The target was the Holliday junction branch migration complex subunit RuvA from Candidatus Kaiserbacteria, possibly a single domain of it.

Target sequence: MIRLLEGTIYSTESDALVVVVGGVGYQVFTPHAGSFAVGSNVVLHTHHAVRETALDLFGFATVTELLLFELLLKVPKIGPRSALQVMTQASPQLLIDAISRGDAGYLQKLSGIGKKTCENIMTQLHGKLPPELEMAAIQTGAGGLTPAQADAIDALIALGYVPDAARSAVQTLTTETDELTTNQIVTLALKQIQ

Starting nanobody, numbered sequentially along the chain: QVQLQESGGGLVQAGGSLRLSCAASGTTYNINTMGWYRQAPGKERELVAGINYYGSTNYADSVKSRFTISRDNAKNTVYLQMNSLKPEDTAVYYCAAKLWNQADKLYWGQGTQVTVSS

All structures and effects below were computed, not measured, each effect being read from how a structure prediction model scored the interface of one design against that of another.

The first candidate carried two replacements in the second binding loop (CDR2) of the starting nanobody, which served as the first reference: p.Tyr54Ile and p.Ser56Phe. Together they probably impaired binding, by a large predicted margin. In the reference, Tyr54 lay against the target's Phe36, Ala61, Thr62 and Glu65 and hydrogen-bonded to Glu65, while the side chain of Ser56 bonded to the backbone of the target's Ala37. The model could not place the variant reliably, so its new contacts are unknown. Neither isoleucine nor phenylalanine can hydrogen-bond through its side chain, which may have contributed. The reference was unchanged.

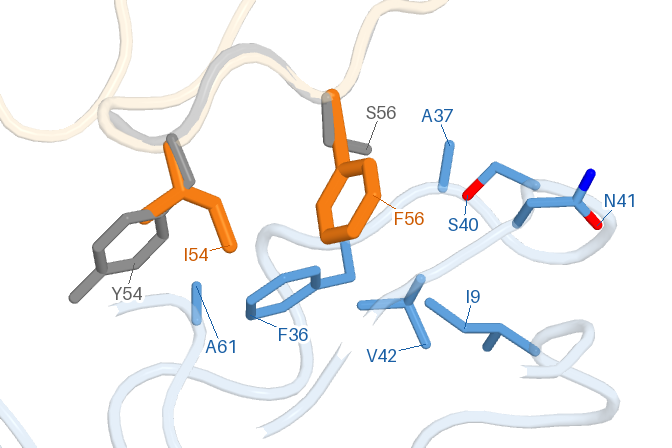
Close-up of p.Tyr54Ile and p.Ser56Phe near the target's Phe36, Ala37, Ser40 and Ala61, with the old side chains in gray, the new ones in orange and the target's residues in blue. Each close-up shows one of several predicted models, with close polar atoms joined by dashes; only those that persist from model to model count as bonds in the text.

The next candidate combined p.Tyr54Asp with p.Thr57Asp, also in CDR2. Per the run, the pair appeared to compromise predicted binding severely. Thr57 had only grazed the target's Ala37, whereas Tyr54 had the broad contact already described. Again no dependable pose emerged. Aspartate is small and negatively charged, and at position 54 it would have faced the target's Glu65, also negative; repulsion is a plausible cause. The reference stood.

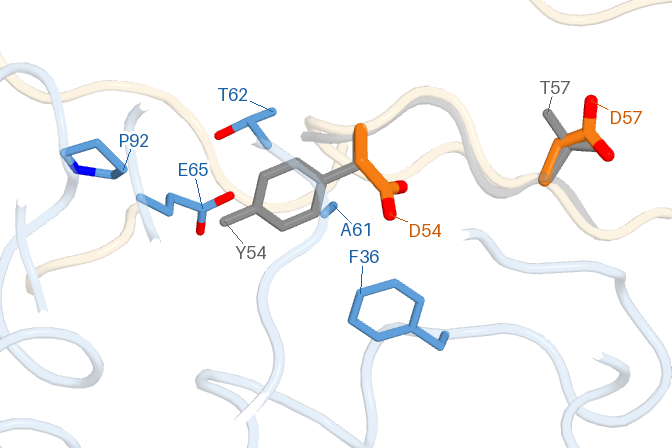
Close-up of p.Tyr54Asp and p.Thr57Asp near the target's Phe36, Ala61, Thr62 and Glu65.

The third candidate joined p.Thr27Arg in CDR1 to p.Trp100Asp and p.Asn101Leu in CDR3. For this triple variant, the predicted binding affinity declined sharply. Trp100 had been the busiest residue of the interface: it covered the target's His32, Gln89, Ala90, Ser91 and Pro92, and its side chain bonded to His32 and to the backbone of Met87, Thr88 and Ala90. Asn101 lay on Gln89 and bonded to the backbone of Ser111. Thr27 had no steady contact. The variant's own contacts could not be resolved, but aspartate offers none of tryptophan's aromatic surface, a likely part of the loss. The reference was kept.

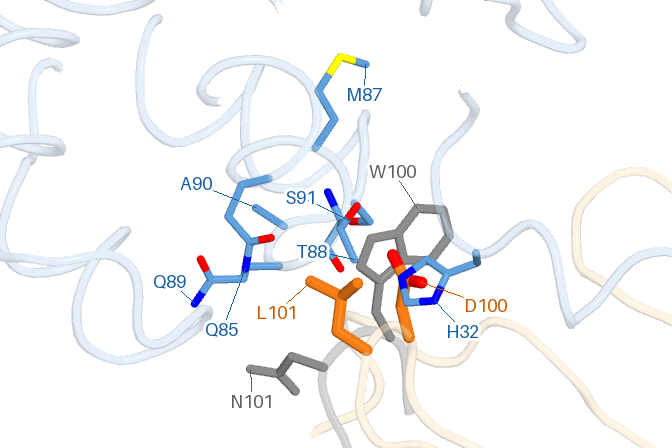
Close-up of p.Trp100Asp and p.Asn101Leu near the target's His32, Met87, Gln89, Ala90 and Ser91.

In the following candidate, the replacements were p.Tyr29Phe in CDR1 and p.Tyr53Arg in CDR2. They probably impaired binding, and the predicted drop was large. Tyr29 had rested on the target's Gln93, Leu94, Asp97 and Arg167, with a bond from its backbone to Ser91 and another to Asp97; Tyr53 had only brushed Gln93. Phenylalanine lacks the tyrosine hydroxyl, so the bond to Asp97 may have been lost, but without a trustworthy pose neither replacement could be singled out. The reference did not change.

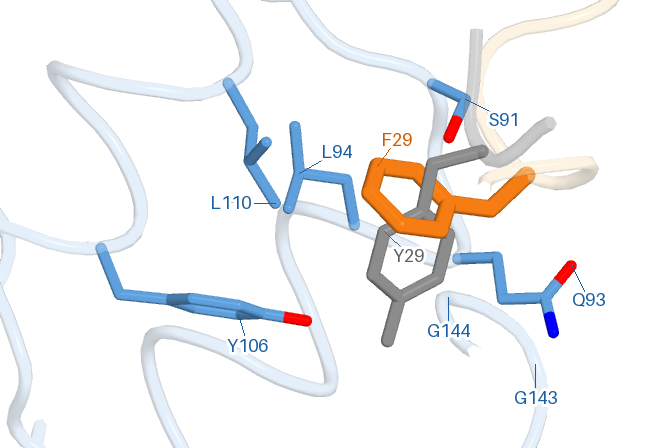
Close-up of p.Tyr29Phe near the target's Ser91, Gln93, Leu94 and Leu110.

Another candidate paired p.Thr27Arg with p.Trp100His. Per the run, this pair appeared to compromise predicted binding, again severely. Position 27 had made no steady contact, while Trp100 still held its broad site around the target's His32 and Ala90. Histidine is aromatic and polar but much smaller than tryptophan, so it probably could not cover the same surface. The model gave no reliable placement to confirm this, and the reference remained in use.

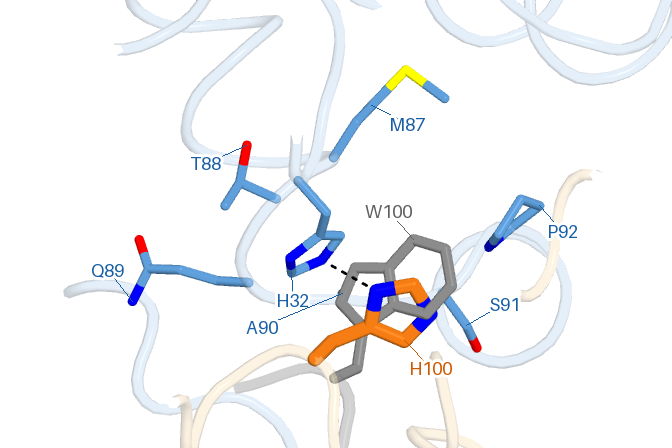
Close-up of p.Trp100His near the target's His32, Met87, Gln89, Ala90 and Pro92.

The next candidate altered two of these contact residues at once, through p.Tyr54Lys and p.Trp100Gln. For this double variant, the predicted binding affinity fell steeply. Lysine's positive charge might have suited the target's Glu65, and glutamine can hydrogen-bond, yet both replacements removed aromatic surface, one beside Phe36 and the other beside His32. That shared loss is the simplest inference, although the variant's pose was too uncertain to apportion it. The reference was retained.

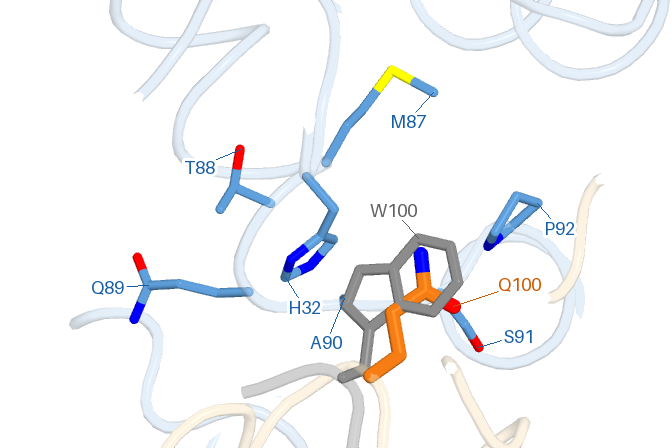
Close-up of p.Trp100Gln near the target's His32, Met87, Gln89, Ala90 and Pro92.

A further candidate carried p.Gly26Thr and p.Thr28Ala, both in CDR1. Together they probably improved binding, by a plain predicted margin. Gly26 had only skimmed the target's Ser168 and Gln171, whereas the side chain of Thr26 bonded to the backbone of Gln171. Residue 28 had no steady contact before or after. Elsewhere, Asn30 gave up its bond to the backbone of the target's Leu110. The polar group brought by threonine may account for part of the gain, but the two replacements were not separated. This design became the reference.

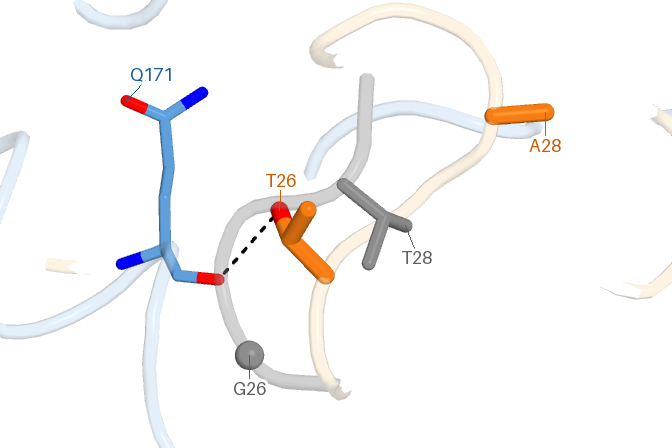
Close-up of p.Gly26Thr and p.Thr28Ala, with the target's Gln171.

On that new background, the next candidate introduced p.Asn32Gln in CDR1 and p.Asn52His in CDR2. Per the run, the combination appeared to compromise predicted binding strongly. Asn32 had touched and hydrogen-bonded to the target's His32; the side chain of Asn52 had bonded to both the side chain and the backbone of Ser35. Both new side chains are polar but larger than asparagine, so poor fit is possible. No confident arrangement was available to test that idea, and the reference held.

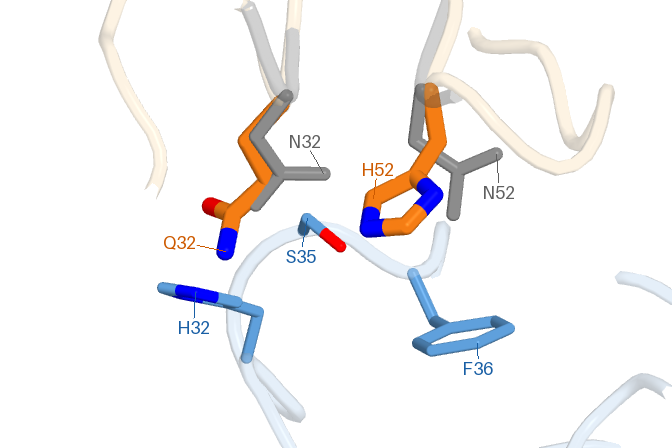
Close-up of p.Asn32Gln and p.Asn52His near the target's His32, Ser35 and Phe36.

The candidate after it brought together p.Asn30Phe, p.Thr33Val and p.Asn52Arg. For this triple variant, the predicted binding affinity declined greatly. Asn30 by then had no steady contact, and Thr33 only grazed the target's Ser35, leaving Asn52, with its two bonds to Ser35, as the main contact at stake. Arginine is far longer than asparagine and charged, which may have disturbed that compact site. The new pose was unreliable, and the reference was unaltered.

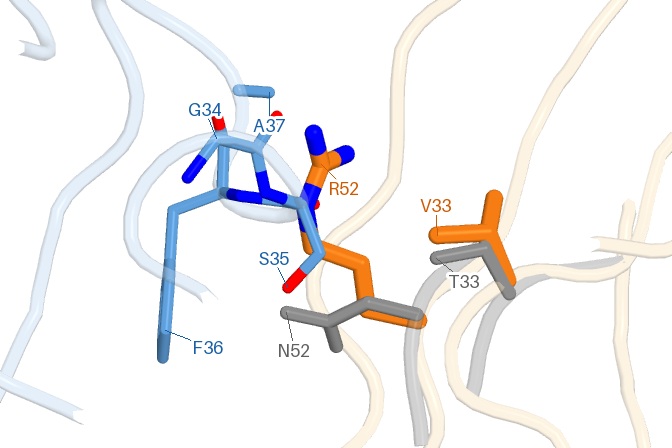
Close-up of p.Asn52Arg and p.Thr33Val near the target's Ser35, Phe36 and Ala37.

Next came p.Asn30Ser with p.Tyr54Lys. This pair probably impaired binding, once more by a large predicted margin. Asn30 was not in steady contact, whereas Tyr54 lay on the target's Phe36, Ala61 and Glu65 and bonded to Glu65. As lysine is not aromatic, the lost ring is the likelier problem, although the serine was not tested alone and the model settled on no dependable pose. The reference stayed in place.

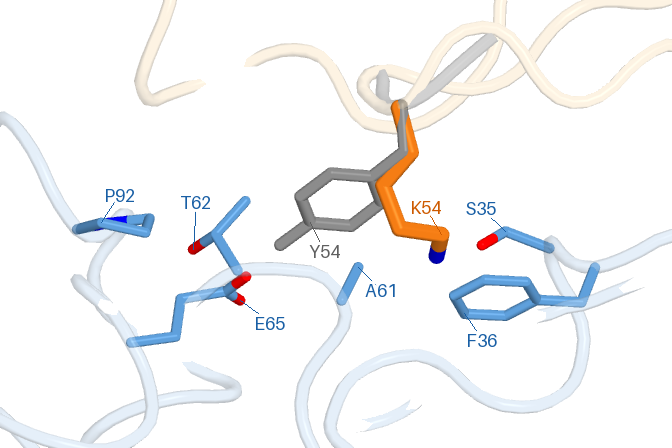
Close-up of p.Tyr54Lys near the target's Phe36, Ala61, Thr62 and Glu65.

The following candidate held p.Asn32Ile in CDR1 and p.Thr57Val in CDR2. Per the run, the two appeared to boost predicted binding, and by a large margin. Ile32 kept its contact with the target's His32 but gave up the hydrogen bond Asn32 had made; Val57, like Thr57, only grazed Ala37. Both replacements exchanged a polar side chain for a greasy one, which may be cheaper to bury, but the contacts do not explain so large an effect. The design was carried forward as the reference.

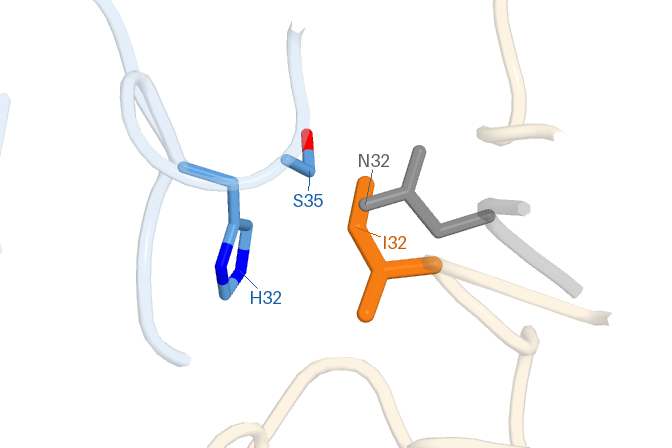
Close-up of p.Asn32Ile near the target's His32 and Ser35.

Three replacements made up the next candidate: p.Tyr29Ile and p.Asn30Gly in CDR1, and p.Asp104Ser in CDR3. For this variant, the predicted binding affinity improved plainly. Ile29 stayed against the target's Leu110 and gained a backbone bond to Ser91. Gly30 lost the bonds Asn30 had made to Ser91 and Gln93, and residue 104 touched nothing steadily in either design. The whole pose also shifted. Isoleucine suits greasy Leu110, but the contacts alone do not settle where the gain arose. This design became the reference.

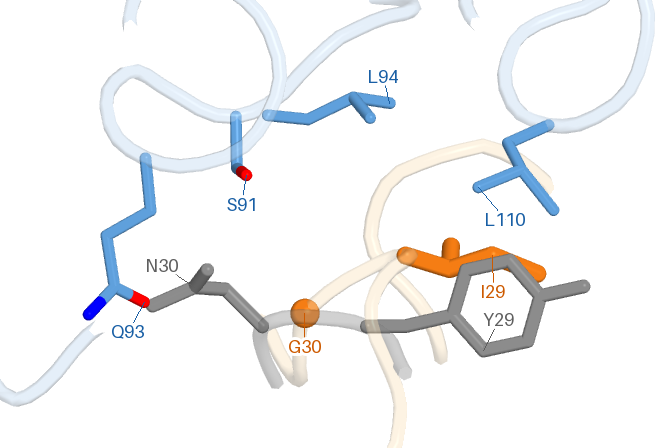
Close-up of p.Tyr29Ile and p.Asn30Gly near the target's Ser91, Gln93, Leu94 and Leu110.

The candidate that followed combined p.Ile32Asn, p.Tyr54His and p.Trp100Gly. These replacements probably impaired binding, with a large predicted loss. The first restored the earlier asparagine beside the target's His32. The others shrank or removed the aromatic side chains facing Phe36 and Glu65 in one place and His32, Ala90, Ser91 and Pro92 in the other. Glycine has no side chain with which to replace tryptophan's contacts, a probable contributor, though no confident pose separated the three. The reference persisted.

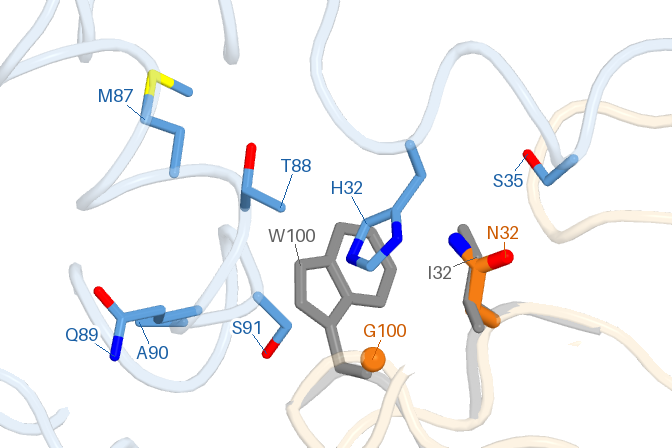
Close-up of p.Trp100Gly and p.Ile32Asn near the target's His32, Met87, Ala90 and Ser91.

Another candidate contained p.Ile29Phe and p.Ser56Thr. Per the run, they appeared to compromise predicted binding, to a plain rather than large degree. Here the pose could be read. Phe29 still touched the target's Leu110 but lost the backbone bond to Ser91. Thr56 lay on Phe36 and Ala37 but lost the side-chain bonds Ser56 had made to Ser40 and to the backbone of Ala37, while Tyr54 gained contact with Thr62. Threonine keeps a hydroxyl, so its extra bulk may have been the obstacle. The reference was kept.

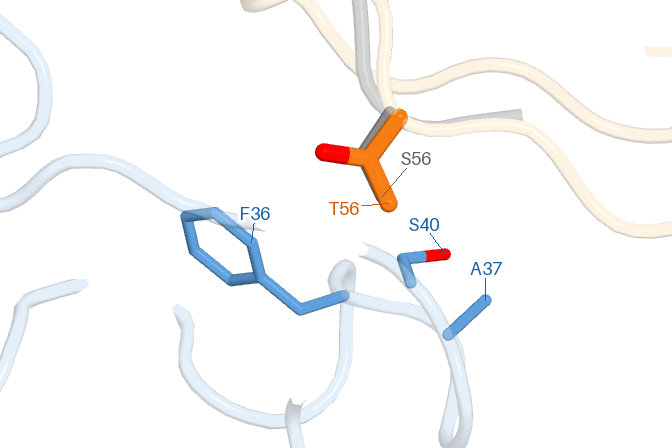
Close-up of p.Ser56Thr near the target's Phe36, Ala37 and Ser40.

The next candidate bore p.Ile29Leu, p.Ser56Pro and p.Asn101Leu. For this variant, the predicted binding affinity dropped markedly. Ser56 had its bonds to Ser40 and Ala37 at stake, and Asn101 its contacts with the target's Gln89 and Ser111 and its bond to the backbone of Leu110. Neither proline nor leucine has a side chain able to make such bonds, a reasonable partial explanation. The variant could not be placed securely, and the reference remained.

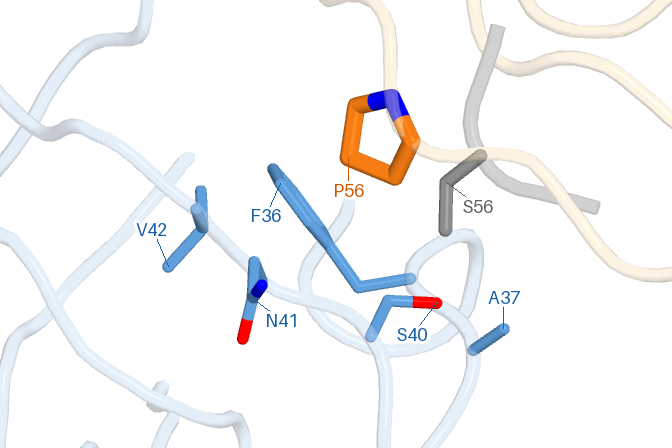
Close-up of p.Ser56Pro near the target's Phe36, Ala37 and Ser40.

A different candidate united p.Ile32Trp, p.Asn52Tyr and p.Ser56Asp. The three probably impaired binding, and heavily in the model's estimate. They replaced the residues beside the target's His32, Ser35 and the Phe36 to Ser40 stretch. Every new side chain was larger than the one it replaced, so crowding is a fair inference, but the pose was not reliable enough to show which mattered most. The reference did not move.

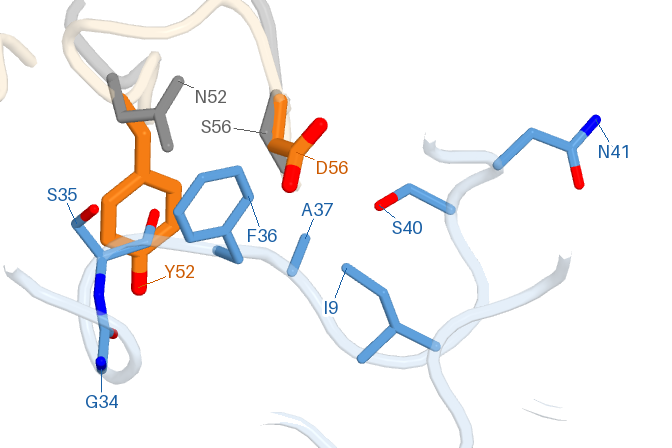
Close-up of p.Asn52Tyr and p.Ser56Asp near the target's Ser35, Phe36, Ala37 and Ser40.

The last candidate paired p.Ile29Leu with p.Asn52His. Per the run, they appeared to compromise predicted binding by a large margin. Leu29 reproduced the contacts of Ile29 with the target's Ser91 and Leu110. His52 kept its bond to the side chain of Ser35 and added contact with Phe36, but lost the bond to the backbone of Ser35. The pose shifted, Tyr54 lost its contact and bond with Glu65, and Ser56 came away from Phe36. Histidine's bulkier ring may have unsettled this region, though leucine was not cleared by a separate test.

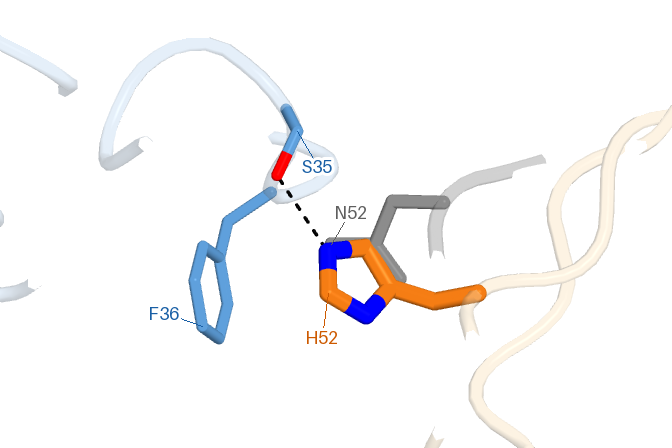
Close-up of p.Asn52His near the target's Ser35 and Phe36.

The best design overall was therefore the one with p.Tyr29Ile, p.Asn30Gly and p.Asp104Ser added to the earlier p.Gly26Thr, p.Thr28Ala, p.Asn32Ile and p.Thr57Val. Its predicted gain over the starting nanobody was large, and its modelled interface was confident, although the Thr26 bond to Gln171 was no longer among the main contacts.

Final design: QVQLQESGGGLVQAGGSLRLSCAASTTAIGIITMGWYRQAPGKERELVAGINYYGSVNYADSVKSRFTISRDNAKNTVYLQMNSLKPEDTAVYYCAAKLWNQASKLYWGQGTQVTVSS

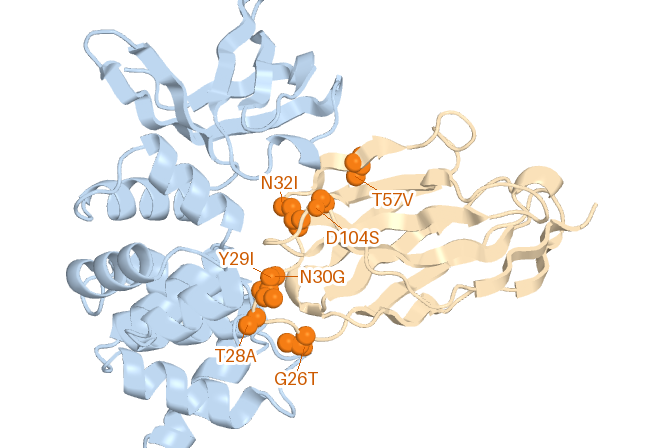
The whole final complex, with the target in pale blue, the binder in pale orange and the side chains that differ from the start as orange spheres.

Taken together, the predictions favored a binder that set two large aromatic side chains against this face of RuvA. Trp100 served the site around the target's His32, Ala90, Ser91 and Pro92, and aspartate, histidine, glutamine and glycine all accompanied large losses there. Tyr54 served Phe36, Ala61 and Glu65, where isoleucine, aspartate, lysine and histidine fared no better. Between these anchors, the predictions favored compact polar residues: Asn52 for Ser35, and Ser56 for Ala37 and Ser40, where even threonine accompanied a loss. Asn101 probably merits keeping for its bond to the backbone of Leu110. In CDR1, greasy side chains of moderate size looked best, with isoleucine at position 32 beside His32 and at position 29 beside Leu110. Bulky, charged or shape-changing replacements at the contact positions are best avoided. Because every candidate changed at least two residues, these lessons rest on recurring patterns, not on isolated effects, and whether any of the designs binds remains unknown.